User: What surface does this antibody Fv cover on its target, a plasmid stabilization protein from Verrucomicrobiota?
Target sequence: MRYRIEISEKAREQLRALPKEMRRNIGQRMETMRDDLRGDVLKLRDKGNRYRLRIGTFRVLFVLAGDMIQVYAIKDRKEAYE
Starting design: VH: EVQLVESGGGLVQPKGSLKLSCAASGFTFSEYDMNWVRQAPGKGLEWVARIETDEENYVTYYADSVKDRFTISRDDSQSMLYLQMNNLKTEDTAMYYCVREDFQYWGQGTSVTVSS VL: DIQMTQSPASLSASVGETVTITCRASGNIDWYLAWFQQKQGKSPQLLVYNADNLADGVPSRFSGSGSGTQYSLKINSLQPEDFGSYYCQHDYINPWTFGGGTKLEIK

Predicted complex (target, then binder):
Amino acid sequence: MRYRIEISEKAREQLRALPKEMRRNIGQRMETMRDDLRGDVLKLRDKGNRYRLRIGTFRVLFVLAGDMIQVYAIKDRKEAYE
Amino acid sequence: EVQLVESGGGLVQPKGSLKLSCAASGFTFSEYDMNWVRQAPGKGLEWVARIETDEENYVTYYADSVKDRFTISRDDSQSMLYLQMNNLKTEDTAMYYCVREDFQYWGQGTSVTVSS
Amino acid sequence: DIQMTQSPASLSASVGETVTITCRASGNIDWYLAWFQQKQGKSPQLLVYNADNLADGVPSRFSGSGSGTQYSLKINSLQPEDFGSYYCQHDYINPWTFGGGTKLEIK
């Protein structure tokens, strides 16, 4: 199954703030995920049908709605608590 | 500075039990998945187990060679990682390393010897 | 499970030479690959993560490359401190397996 992908404005801003190499890595992994949710994907245990894709210390957070991947945040765990 | 310090290794007989500990400091322990990796004398690296964070429901994963015998656990309030090893075999003889999620930080290791 | 086949198992080279170590995964790991260096009696040290990102403090003579099932670590202009053992590891799906290692020795 090949999914469509939407990236929220907040997630686009988070992505643009990353170093070039990390943006490339994350972009490639999100594109690969469109094929059968390929990647290190975990369904988060709470309401709202939320998932995360892990890329090193980064997490791509999304909701799955039918054939649509709706990315709402991209976060680095190294700086998660400020 | 990030530090990981393993302890609890030693000499144990086959079918015995041993509990390893890893004390973490210099980072927010509760935000990182944690791993155990081992290395038998003169051999390569073998990933043993991983435990995820509270946000990821403390999900655990094990290598087939240790599944159902080893239990990984964590205490986020104490910044401690544990490995309970039961029904030990001679092939479990190794240096055991505590390793942070990104594999950037490794402890110095604690030695486990399983011998009659 | 995804198996990592690392080659060569051992390699002799002189200071100043360029060497390449390879890893093949039994299934597509989509850049979920790291490289480690281990000196005798020491803990491993991360060299490369995400297939081609250098870890902090790693000299630029090290580089990673690859995609899909085929990955390489290249060391340009070998220095005396580069001799030791090298390991690849995938961190795609569990279990996170290591390659068998490559021992790099001075010729």
């Amino acid at each position: 199954m090949r999914y469509r992908i939407e990236i929220s404005e907040k997630a686009r801003e988070q992505l643009r703030a990353l170093p070039k190499e990390m943006r490339r890595n994350i972009g490639q992994r999100m594109e690969t995920m469109r094929d059968d949710l390929r990647g290190d994907v975990l369904k988060l245990r709470d309401k709202g049908n939320r998932y995360r894709l892990r890329i090193g210390t980064f997490r791509v957070l999304f909701v799955l709605a039918g054939d649509m991947i709706q990315v709402y945040a991209i976060k680095d765990r190294k700086e998660a608590y400020e | 500075e990030v530090q990981l310090v393993e302890s609890g290794g030693g000499l144990v007989q086959p079918k015995g039990s041993l509990k390893l500990s890893c004390a973490a400091s210099g980072f927010t322990f509760s935000e990182y998945d944690m791993n155990w990796v081992r290395q038998a004398p003169g051999k390569g690296l073998e990933w043993v187990a991983r435990i995820e964070t509270d946000e990821e429901n403390y999900v655990t994963y094990y290598a087939d060679s240790v599944k159902d015998r080893f239990t990984i656990s964590r205490d986020d309030s104490q910044s401690m990682l544990y490995l309970q090893m039961n029904n030990l075999k001679t092939e479990d003889t190794a240096m055991y390393y505590c390793v942070r999620e990104d594999f950037q930080y490794w402890g110095q290791g604690t030695s486990v010897t399983v011998s009659s | 499970d995804i198996q990592m086949t690392q080659s060569p198992a051992s390699l002799s080279a002189s200071v100043g030479e360029t060497v390449t170590i390879t890893c093949r995964a039994s299934g597509n790991i989509d850049w979920y690959l790291a490289w480690f260096q281990q000196k005798q009696g020491k803990s491993p040290q991360l060299l490369v993560y995400n297939a081609d990102n250098l870890a902090d403090g790693v000299p630029s003579r090290f580089s990673g490359s690859g995609s899909g099932t085929q990955y390489s670590l290249k060391i340009n202009s070998l220095q005396p401190e580069d001799f030791g053992s090298y390991y690849c590891q995938h961190d795609y799906i569990n279990p996170w397996t290591f390659g068998g290692g490559t021992k790099l020795e001075i010729k």

Reply: It covers an arginine-rich face: a helix carrying R29, a loop around R38, strands bearing R52, R54 and R59, and the C-terminal region around R77. Numbering is sequential along each chain, without a standard antibody scheme. All structures and binding changes here are computational predictions, not experimental observations.

User: Light-chain D52, in CDR-L2, forms a salt bridge with target R24. What does D52F do?

Reply: Predicted binding is greatly reduced. The model finds no reliable pose, so the cause is uncertain, but phenylalanine cannot pair with arginine's charge.

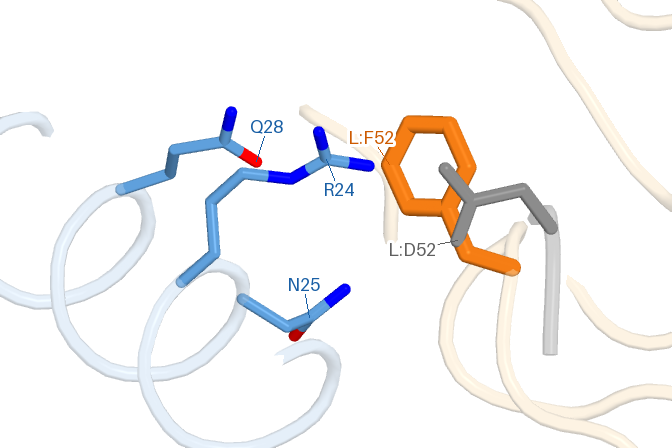
Light-chain D52F with target R24, N25 and Q28, showing the old side chain in gray, the new in orange and target residues in blue. In every panel, a dashed line is a polar contact in that particular model; a bond that most other predictions lack is treated as absent in the text.

User: Heavy-chain E55, in CDR-H2, only grazes target L44. How about E55K?

Reply: This candidate is far less likely to bind, by the model, and cannot be placed with confidence. That faint contact explains little; perhaps the basic surface repels the new positive charge.

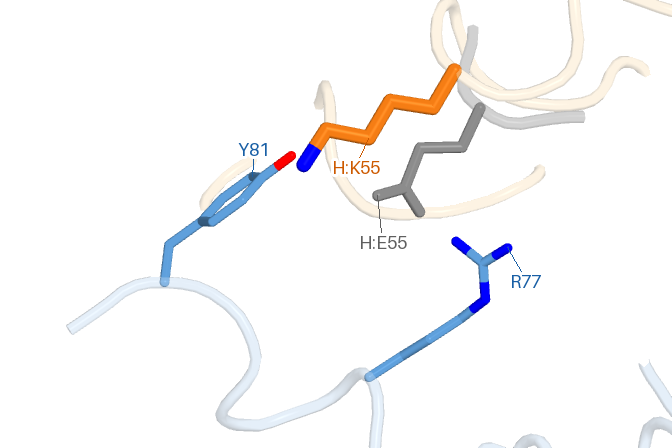
Heavy-chain E55K laid onto the earlier pose, with target R77 and Y81.

User: Light-chain Y92, in CDR-L3, rests against target R38 and G39 and hydrogen-bonds to the G39 backbone. And Y92N?

Reply: It is predicted to bind much worse. No dependable pose emerges, though asparagine plausibly lacks the reach and flat surface to cover that loop.

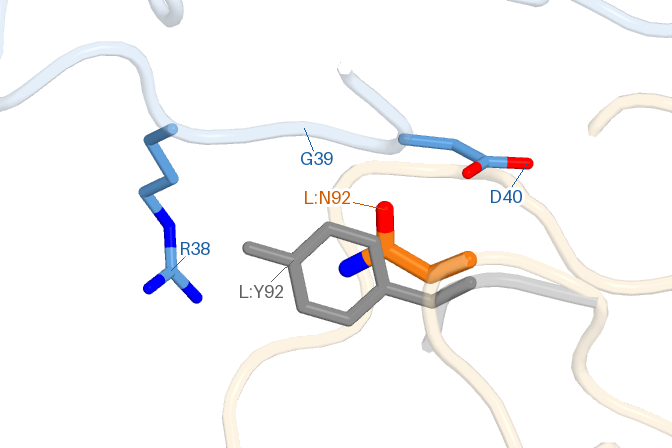
Light-chain Y92N laid onto the earlier pose, with target R38, G39 and D40.

User: Heavy-chain D33, in CDR-H1, makes a salt bridge with target R59. What happens with D33G?

Reply: Predicted affinity is much higher, and this becomes the working design. Glycine makes no lasting target contact, while light-chain N28 loses its contacts with target R38 and light-chain Y92 its hydrogen bond to target G39. These losses do not explain the gain. Possibly removing the aspartate relieves crowding among the acids around R59, which heavy-chain E56 and E101 also engage.

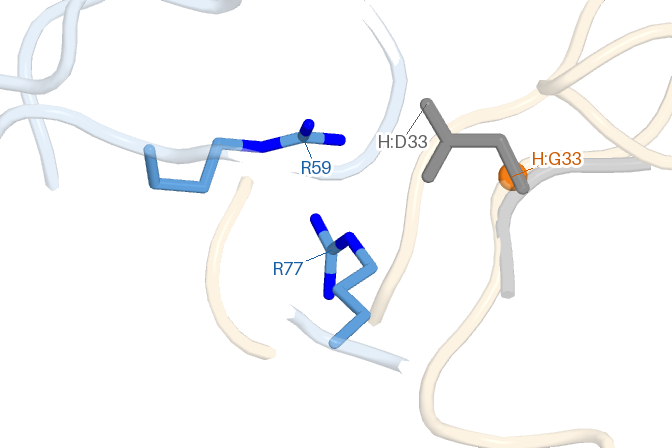
Heavy-chain D33G with target R59 and R77.

User: Light-chain N50, in CDR-L2, hydrogen-bonds to target R29. How does N50G compare with the new working design?

Reply: The mutation is expected to hurt. Glycine merely brushes target N25 and R29. The lost hydrogen bond probably outweighs new heavy-chain contacts, from E52 to target L42 and from E55 to target R50.

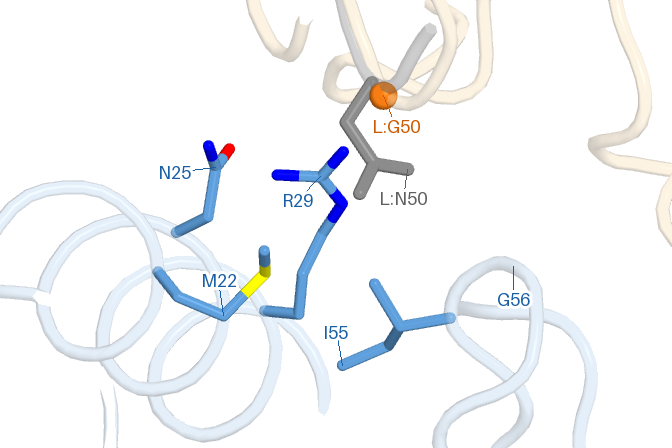
Light-chain N50G with target M22, N25, R29, I55 and G56.

User: Light-chain D30, in CDR-L1, has a salt bridge with target R38 and a backbone hydrogen bond to R29. What about D30H?

Reply: Predicted affinity is lower. Histidine keeps the backbone bond and leans on target T32, and heavy-chain E52 picks up target L42. The salt bridge disappears, however, which suggests the negative charge matters.

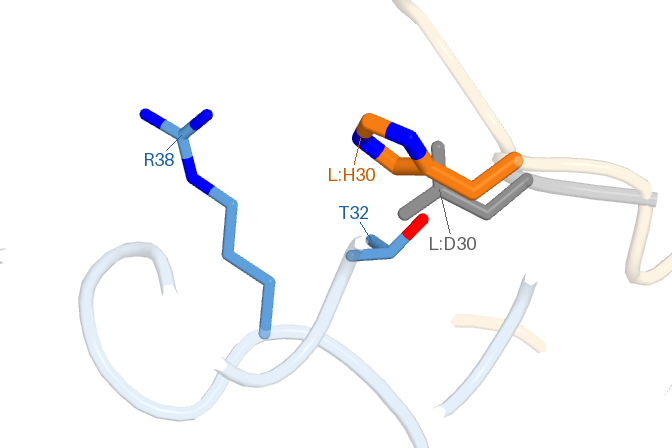
Light-chain D30H with target T32 and R38.

User: Back at light-chain N50, with its hydrogen bond to target R29, what does N50I do?

Reply: It is predicted to bind worse than the working design. Isoleucine packs against target N25 and I55, and heavy-chain E52 again meets target L42, but nonpolar contact apparently cannot replace the hydrogen bond.

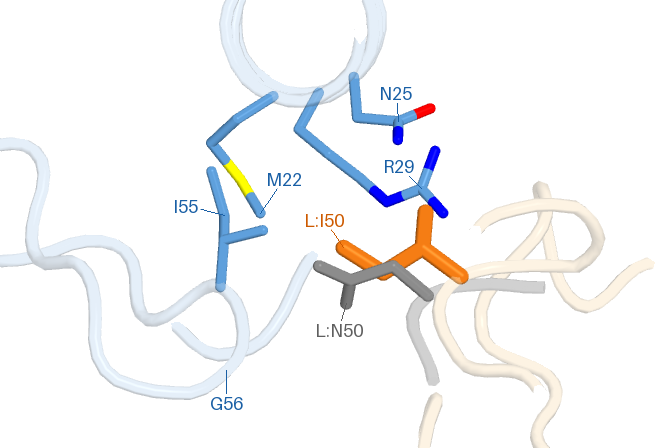
Light-chain N50I with target M22, N25, R29, I55 and G56.

User: And D30F, replacing the light-chain aspartate that binds target R29 and R38?

Reply: Predicted binding is reduced. Phenylalanine sits against target T32 but loses both the salt bridge and the backbone bond. As with histidine, a ring seems a poor trade for a carboxylate beside R38.

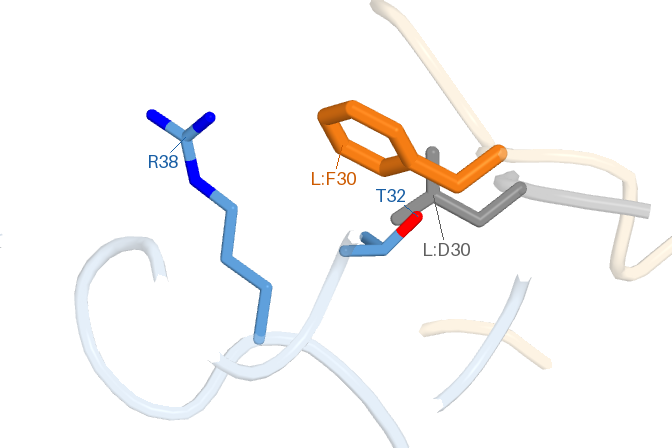
Light-chain D30F with target T32 and R38.

User: What if light-chain N50, the partner of target R29, is mutated to lysine, N50K?

Reply: By the model, that candidate is much less likely to bind. The pose shifts, with lysine touching target M22 and F58 and hydrogen-bonding to T57. Some contacts form elsewhere, but heavy-chain E52 loses its salt bridge with target R52. All three substitutions forfeit the R29 bond, and lysine may add charge repulsion.

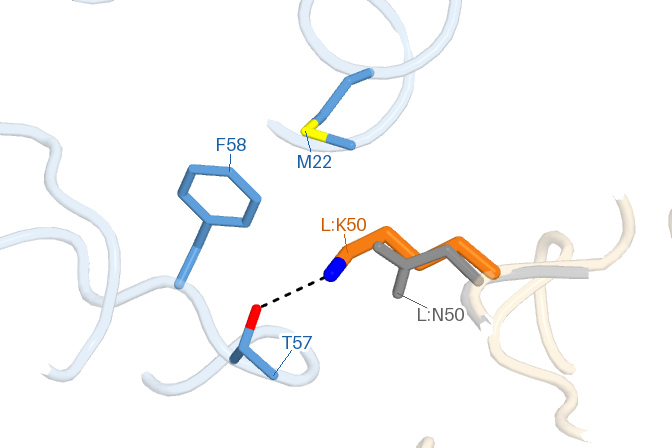
Light-chain N50K with target M22, T57 and F58, the old binder laid onto the new pose.

User: Light-chain W96, in CDR-L3, lies against target R54. How does W96S fare?

Reply: Predicted affinity is far lower. Serine has no stable target contact and the binder moves, with heavy-chain E52 trading target R52 for R59. Tryptophan's broad ring, well suited to packing against arginine, likely helps hold the orientation.

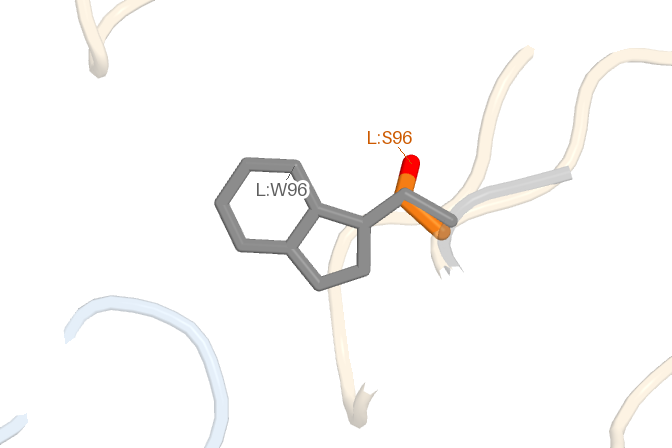
Light-chain W96S, the old binder laid onto the new pose, with no target residue close enough to draw.

User: Light-chain D52 still pairs with target R24 in the working design. What about D52G?

Reply: This mutation is expected to hurt badly. Glycine keeps no consistent contact with the target. Since both a large and a tiny replacement lower predicted binding, the missing carboxylate is a likelier cause than size.

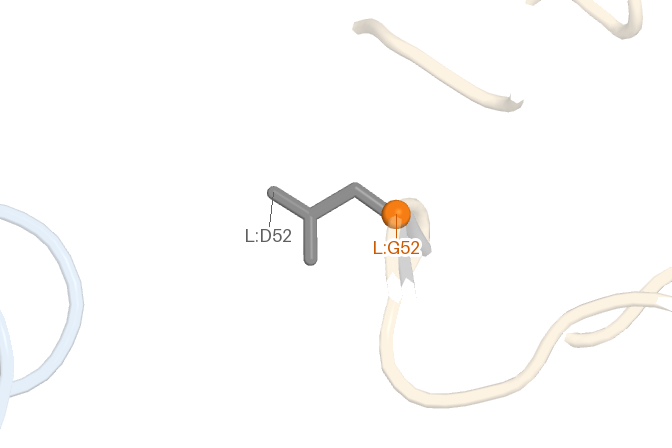
Light-chain D52G, the old binder laid onto the new pose, with no target residue close enough to draw.

User: Light-chain D91, in CDR-L3, holds target R54 through a salt bridge and a backbone hydrogen bond. And D91N?

Reply: Predicted binding is essentially unchanged, so the working design keeps D91. The similarly shaped asparagine retains the backbone bond without the salt bridge, suggesting that charge contributes little here.

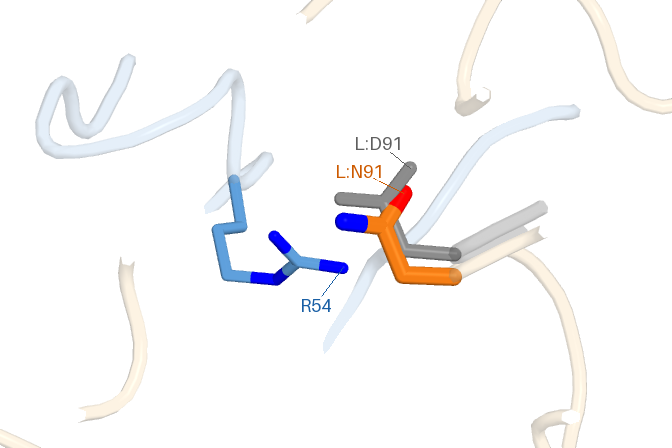
Light-chain D91N with target R54.

User: Light-chain W31, in CDR-L1, covers target Q28 and R29 and makes a backbone hydrogen bond to R29. What does W31S do?

Reply: The candidate is predicted to bind worse. The backbone bond survives, and light-chain D30 gains a hydrogen bond to target T32. However, the ring's packing goes, as do light-chain contacts from N53 to target N25 and Y92 to target G39. Serine is probably too small to cover this helix.

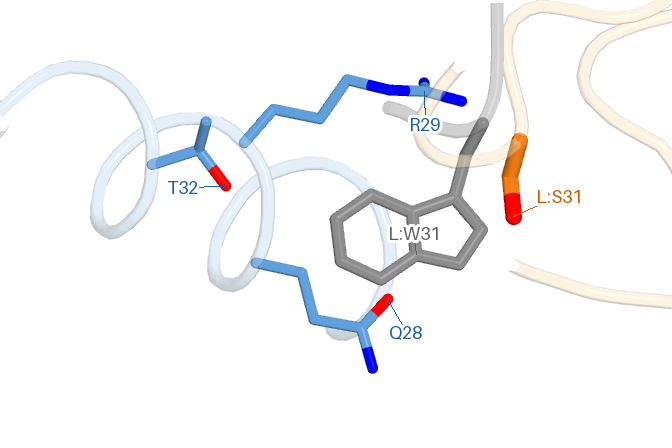
Light-chain W31S with target Q28, R29 and T32.

User: Heavy-chain E56, in CDR-H2, packs against target L42 and R52 and forms salt bridges with R52, R59 and R77. How about E56M?

Reply: Predicted binding is sharply reduced. The model settles on no trustworthy pose, but neutral methionine presumably cannot hold that arginine cluster as glutamate does.

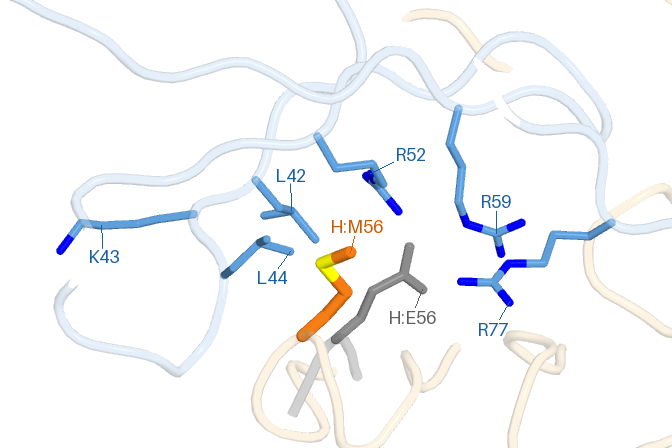
Heavy-chain E56M with target L42, K43, L44, R52, R59 and R77.

User: Heavy-chain Y32, in CDR-H1, rests on target R77. What happens with Y32T?

Reply: Predicted binding is improved, and the mutation joins the working design. Threonine only skims target R77 and Y81, but other heavy-chain residues gain contacts. T28 makes a backbone-to-backbone hydrogen bond with target A80, while R100 packs against target Y81 and E101 hydrogen-bonds to it. Heavy-chain D102 leaves target T57, and heavy-chain R50 no longer crowds the like-charged target R54. The smaller side chain may let the target's C-terminal end settle in.

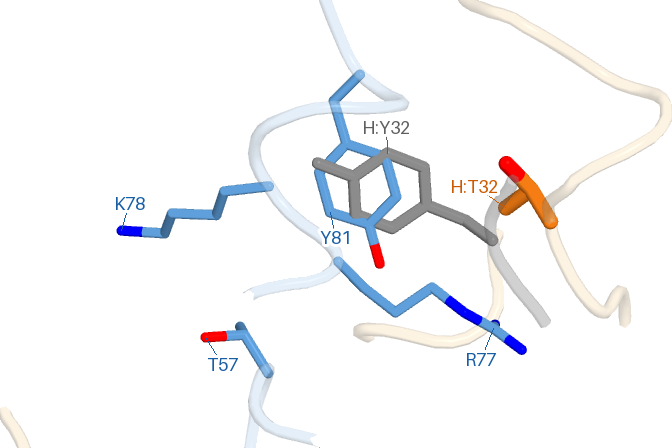
Heavy-chain Y32T with target T57, R77, K78 and Y81.

User: Which design is best overall?

Reply: The one carrying heavy-chain D33G and Y32T. It is predicted to bind far better than the start, with moderate confidence in the modelled interface.
Final design: VH: EVQLVESGGGLVQPKGSLKLSCAASGFTFSETGMNWVRQAPGKGLEWVARIETDEENYVTYYADSVKDRFTISRDDSQSMLYLQMNNLKTEDTAMYYCVREDFQYWGQGTSVTVSS VL: DIQMTQSPASLSASVGETVTITCRASGNIDWYLAWFQQKQGKSPQLLVYNADNLADGVPSRFSGSGSGTQYSLKINSLQPEDFGSYYCQHDYINPWTFGGGTKLEIK

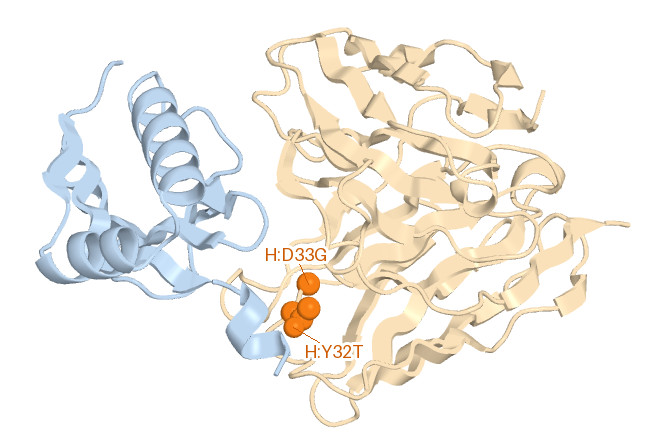
The final complex, with the target pale blue, the binder pale orange and side chains differing from the start as orange spheres.

User: So what does this target want from a binder?

Reply: The predictions favor well-placed acids: heavy-chain E56 at the target's arginine cluster and light-chain D30 beside target R38. They also favor light-chain D52, although in the final model it lies near the like-charged target E21 instead of pairing with R24, leaving its role uncertain. Not every salt bridge is needed, since light-chain 91 tolerates asparagine.

In the light chain, they favor aromatic W31, Y92 and W96 against target R29, G39 and R54 respectively, plus N50 for its hydrogen bond to target R29. In the heavy chain, they favor small residues at 32 and 33, with neighbors engaging target A80 and Y81. They argue against shrinking those light-chain rings, swapping the key acids for uncharged residues, or placing lysine at heavy-chain 55 or light-chain 50 against this positive surface.